User: What surface does the binder cover? The target is an SseB protein N-terminal domain-containing protein from Streptomyces, possibly just one domain of it, and the binder is a 70-residue minibinder.

Target sequence: MTPPEPHAHGGRAHHDRARPPRPHTLAQPTEALLSTSPLPEAAESEHDQPLTLAILRRLVGNDWARLPGSTLVVLSADPEGNGYSPFSTYERARYAPEDDGLRGEVYPLESELANDPDLRRLFPQIPDNAVAALVIYPLG

Starting binder: SLSFRDKKYVKILADVAKEYGLDLDEVRDKMHEAGEFDYDVIRELLKGLSEEEREEFFRKLNARIDKYNQ

Model: It covers a patch where strands meet a helical stretch. The target's strands contribute Glu91, Val106, Tyr107 and Tyr137. Nearby, Leu119, Leu122 and Phe123 offer nonpolar surface among the charged Glu112, Asp116, Asp118 and Arg121. The binder's first helix makes most of the contacts, with additions from its second and fourth.

All structures and outcomes here come from computational prediction, so real binding may differ. Each step is compared with the baseline, the best design up to that point.

User: What does N69S do, near the end of the binder's fourth helix?

Model: It is predicted to be damaging. Asn69 only grazes the target's Thr89, yet with the shorter serine the binder cannot be placed reliably. So faint a contact does not explain the result.

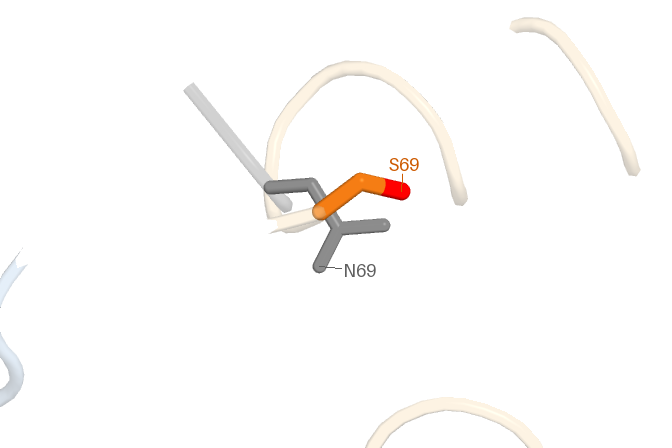
N69S overlaid on the earlier pose, with the old side chain gray and the new one orange; target residues, blue in these close-ups, are too distant to appear. Each close-up shows one of several predicted models, with close polar atoms joined by dashes; a bond that most other predictions lack is treated as absent in the text.

User: How about F4H, in the first helix?

Model: The calculation strongly disfavors it. The binder's Phe4 nestles against the target's Glu91, Val106, Tyr107, Pro108 and Phe123, whereas the histidine variant has no dependable placement. Histidine keeps a flat ring but is smaller and more polar, which probably suits this largely nonpolar site poorly.

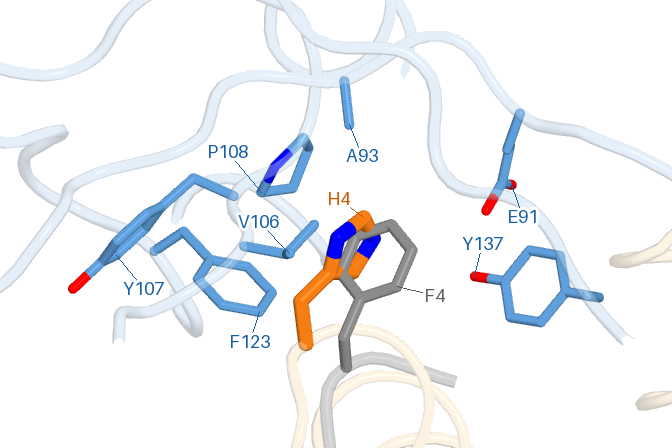
F4H with the target's Glu91, Val106, Tyr107, Pro108 and Phe123.

User: And R5P, next door?

Model: This mutation is predicted to be severely damaging. Arg5 rests against the target's Tyr137, and with proline the arrangement of the complex becomes uncertain. Proline lacks the reach to replace that contact and may also strain the helix.

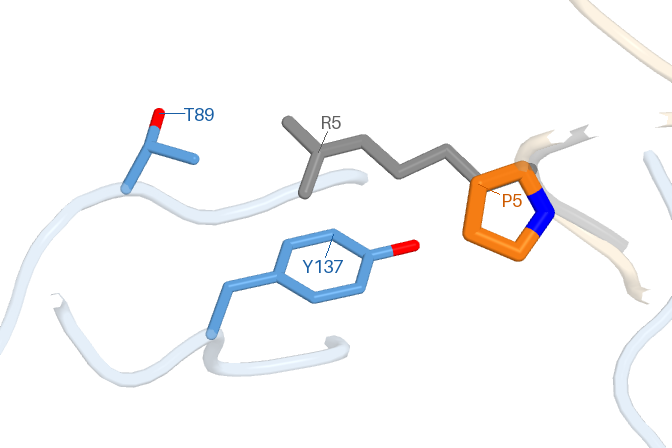
R5P overlaid on the earlier pose, beside the target's Thr89 and Tyr137.

User: What happens with D25T, in the second helix?

Model: It is predicted to be tolerated, with no real change, so Asp25 stays. The aspartate just brushes the target's Arg121, and threonine makes no lasting contact. Their opposite charges apparently contribute little in this baseline.

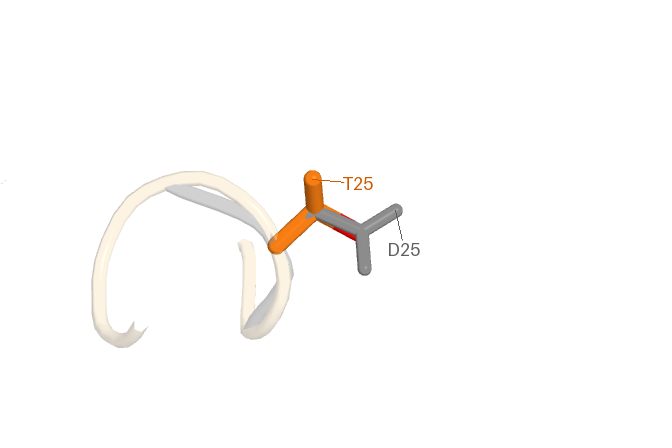
D25T with the old binder overlaid on the new pose and no target residue near enough to draw.

User: What if position 5 changes charge, with R5E?

Model: The reversal is heavily disfavored by the calculation, and no trustworthy pose emerges. Arginine's positive, flat tip can interact well with an aromatic ring such as the target's Tyr137. A shorter, negative glutamate is presumably a poor partner for it.

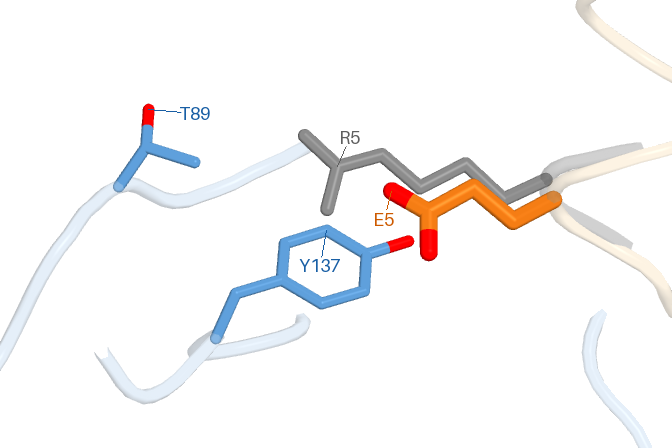
R5E overlaid on the earlier pose, near the target's Thr89 and Tyr137.

User: And a ring there, R5Y?

Model: Tyrosine is also predicted to be very damaging. It could in principle stack on the target's Tyr137, but the binder again has no reliable position. Since proline, glutamate and tyrosine all fare badly, I infer that arginine's combination of reach and positive charge matters.

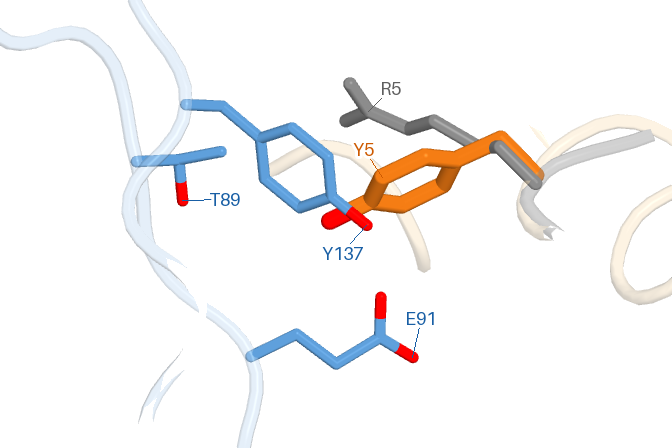
R5Y overlaid on the earlier pose, with the target's Thr89, Glu91 and Tyr137.

User: How does L24Y fare, in the second helix?

Model: It comes out neutral in the calculation and is not kept. Leu24 has no consistent contact with the target, while tyrosine reaches its Asp118. However, the binder shifts and its Arg28 leaves the target's Arg121, so the changes may cancel out.

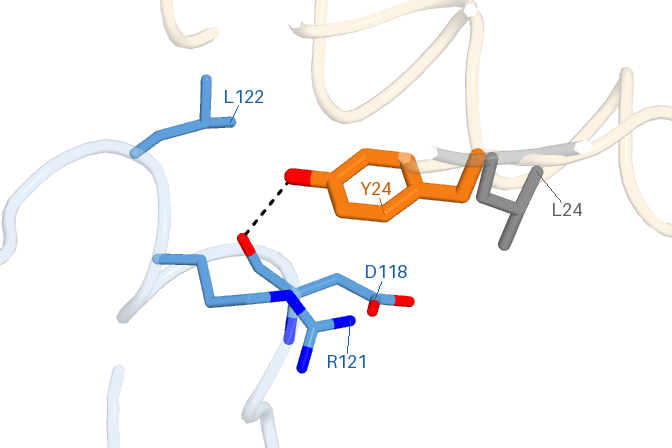
L24Y with the old binder overlaid on the new pose, by the target's Asp118, Arg121 and Leu122.

User: What about H32E, further along that helix?

Model: H32E is predicted to be advantageous and enters the baseline. His32 only skims the target's Leu122, and glutamate holds no contact at all. The binder repositions, and its Lys7 stops packing against Leu122. These contacts do not account for the gain.

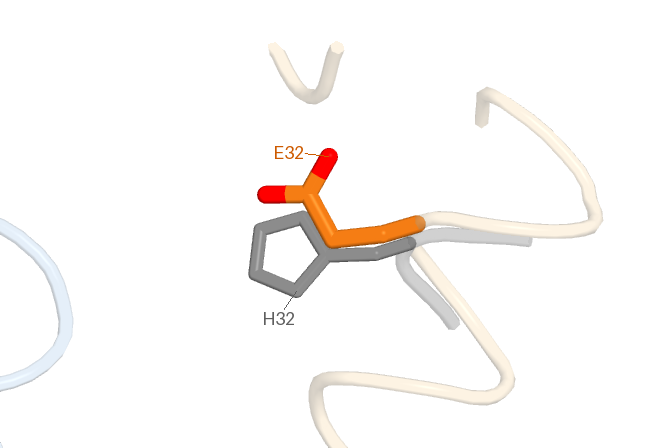
H32E with the old binder overlaid on the new pose and no target residue within drawing range.

User: With Glu32 in place, what does R28A do?

Model: The mutation is predicted to be tolerated, without a gain, so the baseline stands. Arg28 lies against the target's Leu122, whereas alanine, in a shifted pose, only grazes Arg121 and Leu122. Arginine seems to add little here, perhaps because its packing is offset by having a positive charge near Arg121.

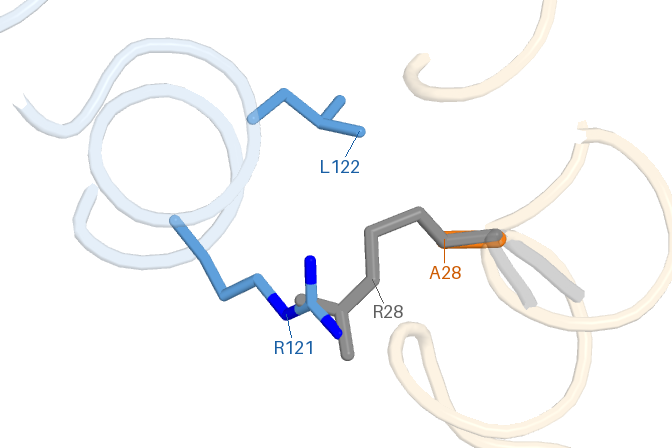
R28A with the old binder overlaid on the new pose, next to the target's Arg121 and Leu122.

User: And R28F at the same position?

Model: The calculation strongly favors it, and Phe28 joins Glu32 in the baseline. Where arginine meets only the target's Leu122, phenylalanine spreads across Asp118, Arg121 and Leu122. As the pose adjusts, the binder's Lys7 returns to Leu122 and its Asp29 forms a salt bridge with Arg121.

A broad, uncharged ring can cover both the leucine and the flank of the target's arginine without repulsion. Given the alanine result, that coverage probably matters more than simply removing the charge.

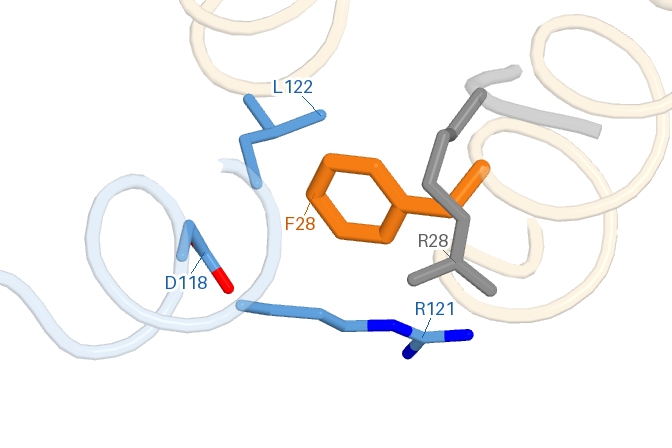
R28F with the target's Asp118, Arg121 and Leu122.

User: What does F28V do from there?

Model: Valine is disfavored by the calculation, so Phe28 remains. It retains contact with the target's Arg121 but loses Asp118 and Leu122. Being nonpolar is apparently not enough, and the side chain needs to span the patch.

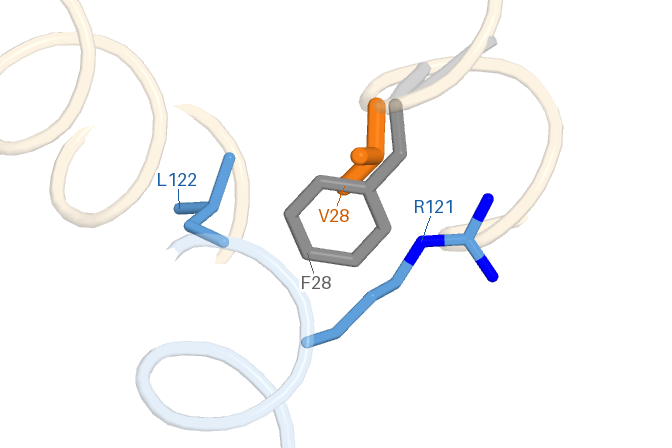
F28V with the old binder overlaid on the new pose, facing the target's Arg121 and Leu122.

User: Back in the first helix, what about F4A?

Model: It is predicted to be highly damaging. Alanine keeps the target's Tyr107 and Phe123 and picks up Glu105, but gives up Glu91, Val106 and Pro108. The binder moves, so its Arg5 leaves Tyr137 and its Lys8 loses the salt bridge to Glu112.

There are compensations: the binder's Lys8 reaches Phe123, its Lys11 reaches Leu122, and its Asp15 moves away from the like-charged Asp118. These do not make up the loss. Together with the histidine result, this suggests that a large nonpolar ring anchors the helix.

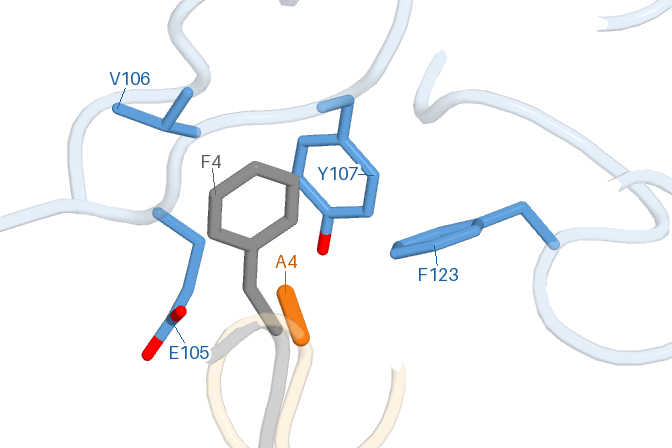
F4A with the old binder overlaid on the new pose, among the target's Glu105, Val106, Tyr107 and Phe123.

User: How does V10I compare?

Model: Isoleucine is predicted to be tolerated and makes little difference, so Val10 stays. Both residues sit against the target's Leu122. They are similarly branched and nonpolar, and the extra carbon finds no new partner.

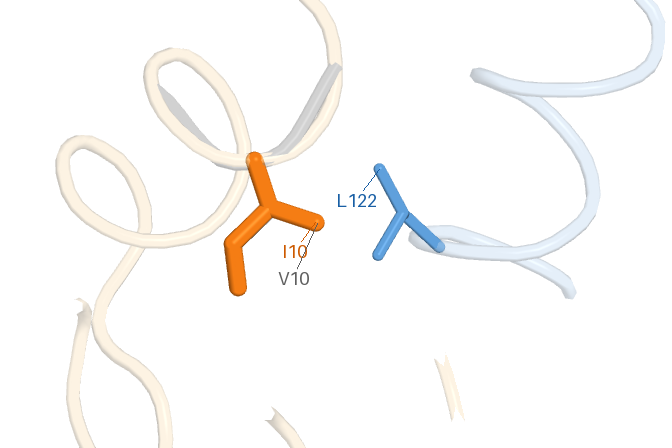
V10I with the old binder overlaid on the new pose, beside the target's Leu122.

User: And A14I, a turn further on?

Model: This step is favored by the calculation, and Ile14 is carried forward with Phe28 and Glu32. Ala14 makes no sustained contact, while isoleucine reaches the target's Asp118 in a shifted pose. It cannot pair with the aspartate's charge, so the benefit likely comes from filling space beside it.

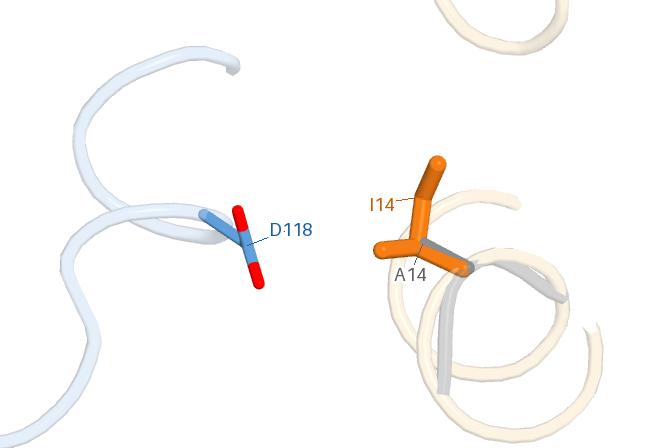
A14I with the old binder overlaid on the new pose, near the target's Asp118.

User: What is the effect of K11L, in the same helix?

Model: The prediction is that it is very damaging. Lys11 runs along the target's Asp116, Asp118 and Leu119 and forms a salt bridge with Asp116. Leucine keeps Asp118 and Leu119 and adds Leu122, but loses Asp116. The pose also changes, separating the binder's Ile14 from Asp118 and its Tyr39 from the target's Pro6.

Lysine probably fits because its carbon chain can lie on Leu119 while its charged tip meets the acidic edge. Leucine can do only the first job.

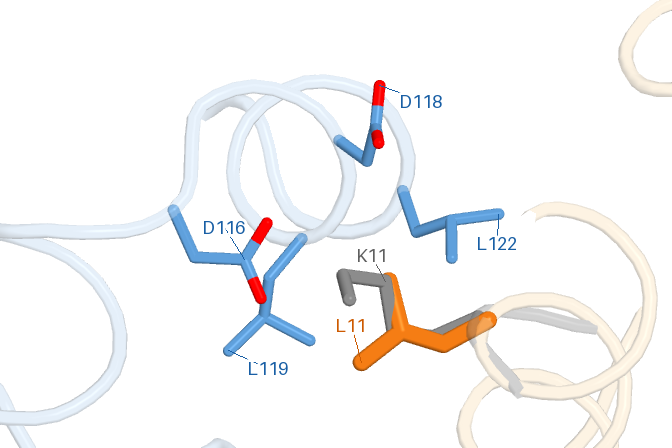
K11L with the target's Asp116, Asp118, Leu119 and Leu122.

User: What about E55N, in the fourth helix?

Model: The calculation is essentially indifferent, and Glu55 is retained. It has only a glancing contact with the target's Met1, and asparagine has no persistent one. Little seems to depend on this charge.

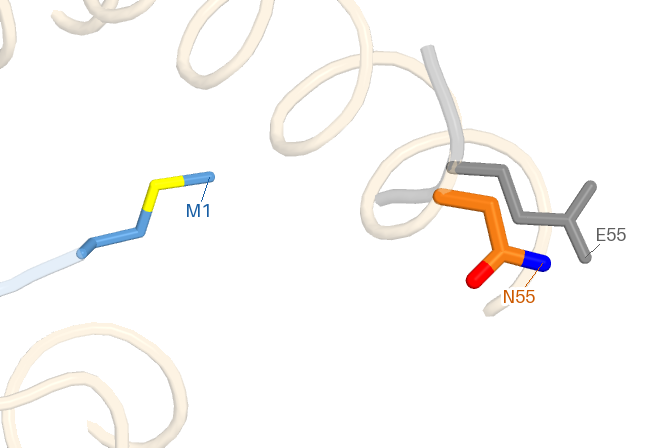
E55N near the target's Met1.

User: And V10H?

Model: Histidine here is predicted to be damaging. Like valine, it touches the target's Leu122, but the binder shifts and its Asp29 loses the salt bridge to Arg121. With isoleucine tolerated, the likely explanation is that a polar ring fits against this leucine less well than an aliphatic side chain.

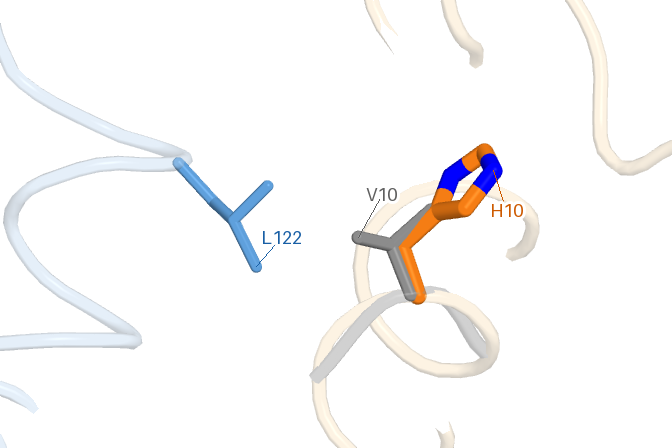
V10H with the old binder overlaid on the new pose, against the target's Leu122.

User: Which design is best overall?

Model: The one carrying A14I+R28F+H32E. The calculation favors it over the start by a wide margin and models its interface with confidence.

Final binder: SLSFRDKKYVKILIDVAKEYGLDLDEVFDKMEEAGEFDYDVIRELLKGLSEEEREEFFRKLNARIDKYNQ

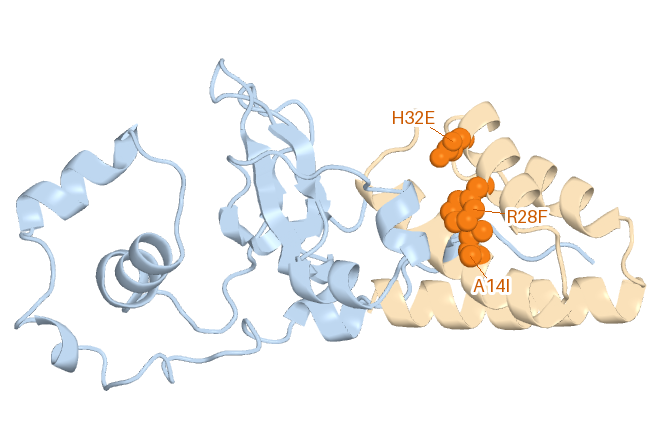
The final complex, with the target pale blue, the binder pale orange and the side chains that differ from the start as orange spheres.

User: So what does this target want from a binder?

Model: The predictions favor a first helix with phenylalanine at 4, against the target's Val106, Tyr107, Pro108 and Phe123, arginine at 5 on Tyr137, and lysine at 11 paired with Asp116. They also favor valine or isoleucine at 10 against Leu122, and isoleucine at 14 beside Asp118. In the second helix, they prefer a broad, uncharged ring at 28 across Asp118, Arg121 and Leu122, and glutamate over histidine at 32, for unclear reasons.

Other modelled contacts are not tested individually in this design. The binder's Lys7 hydrogen-bonds to the backbone of Leu122 and its Tyr68 to Glu91. Its Lys8 pairs with Glu91 and Glu112, its Lys18 with Asp118, and its Asp25 and Asp29 with Arg121.

The predictions argue against small or polar replacements for the binder's Phe4, proline, glutamate or tyrosine at 5, histidine at 10, leucine at 11, shrinking Phe28, and serine at 69. Overall, they favor covering the target's nonpolar surface with well-fitting side chains while keeping positive charges along its acidic edge.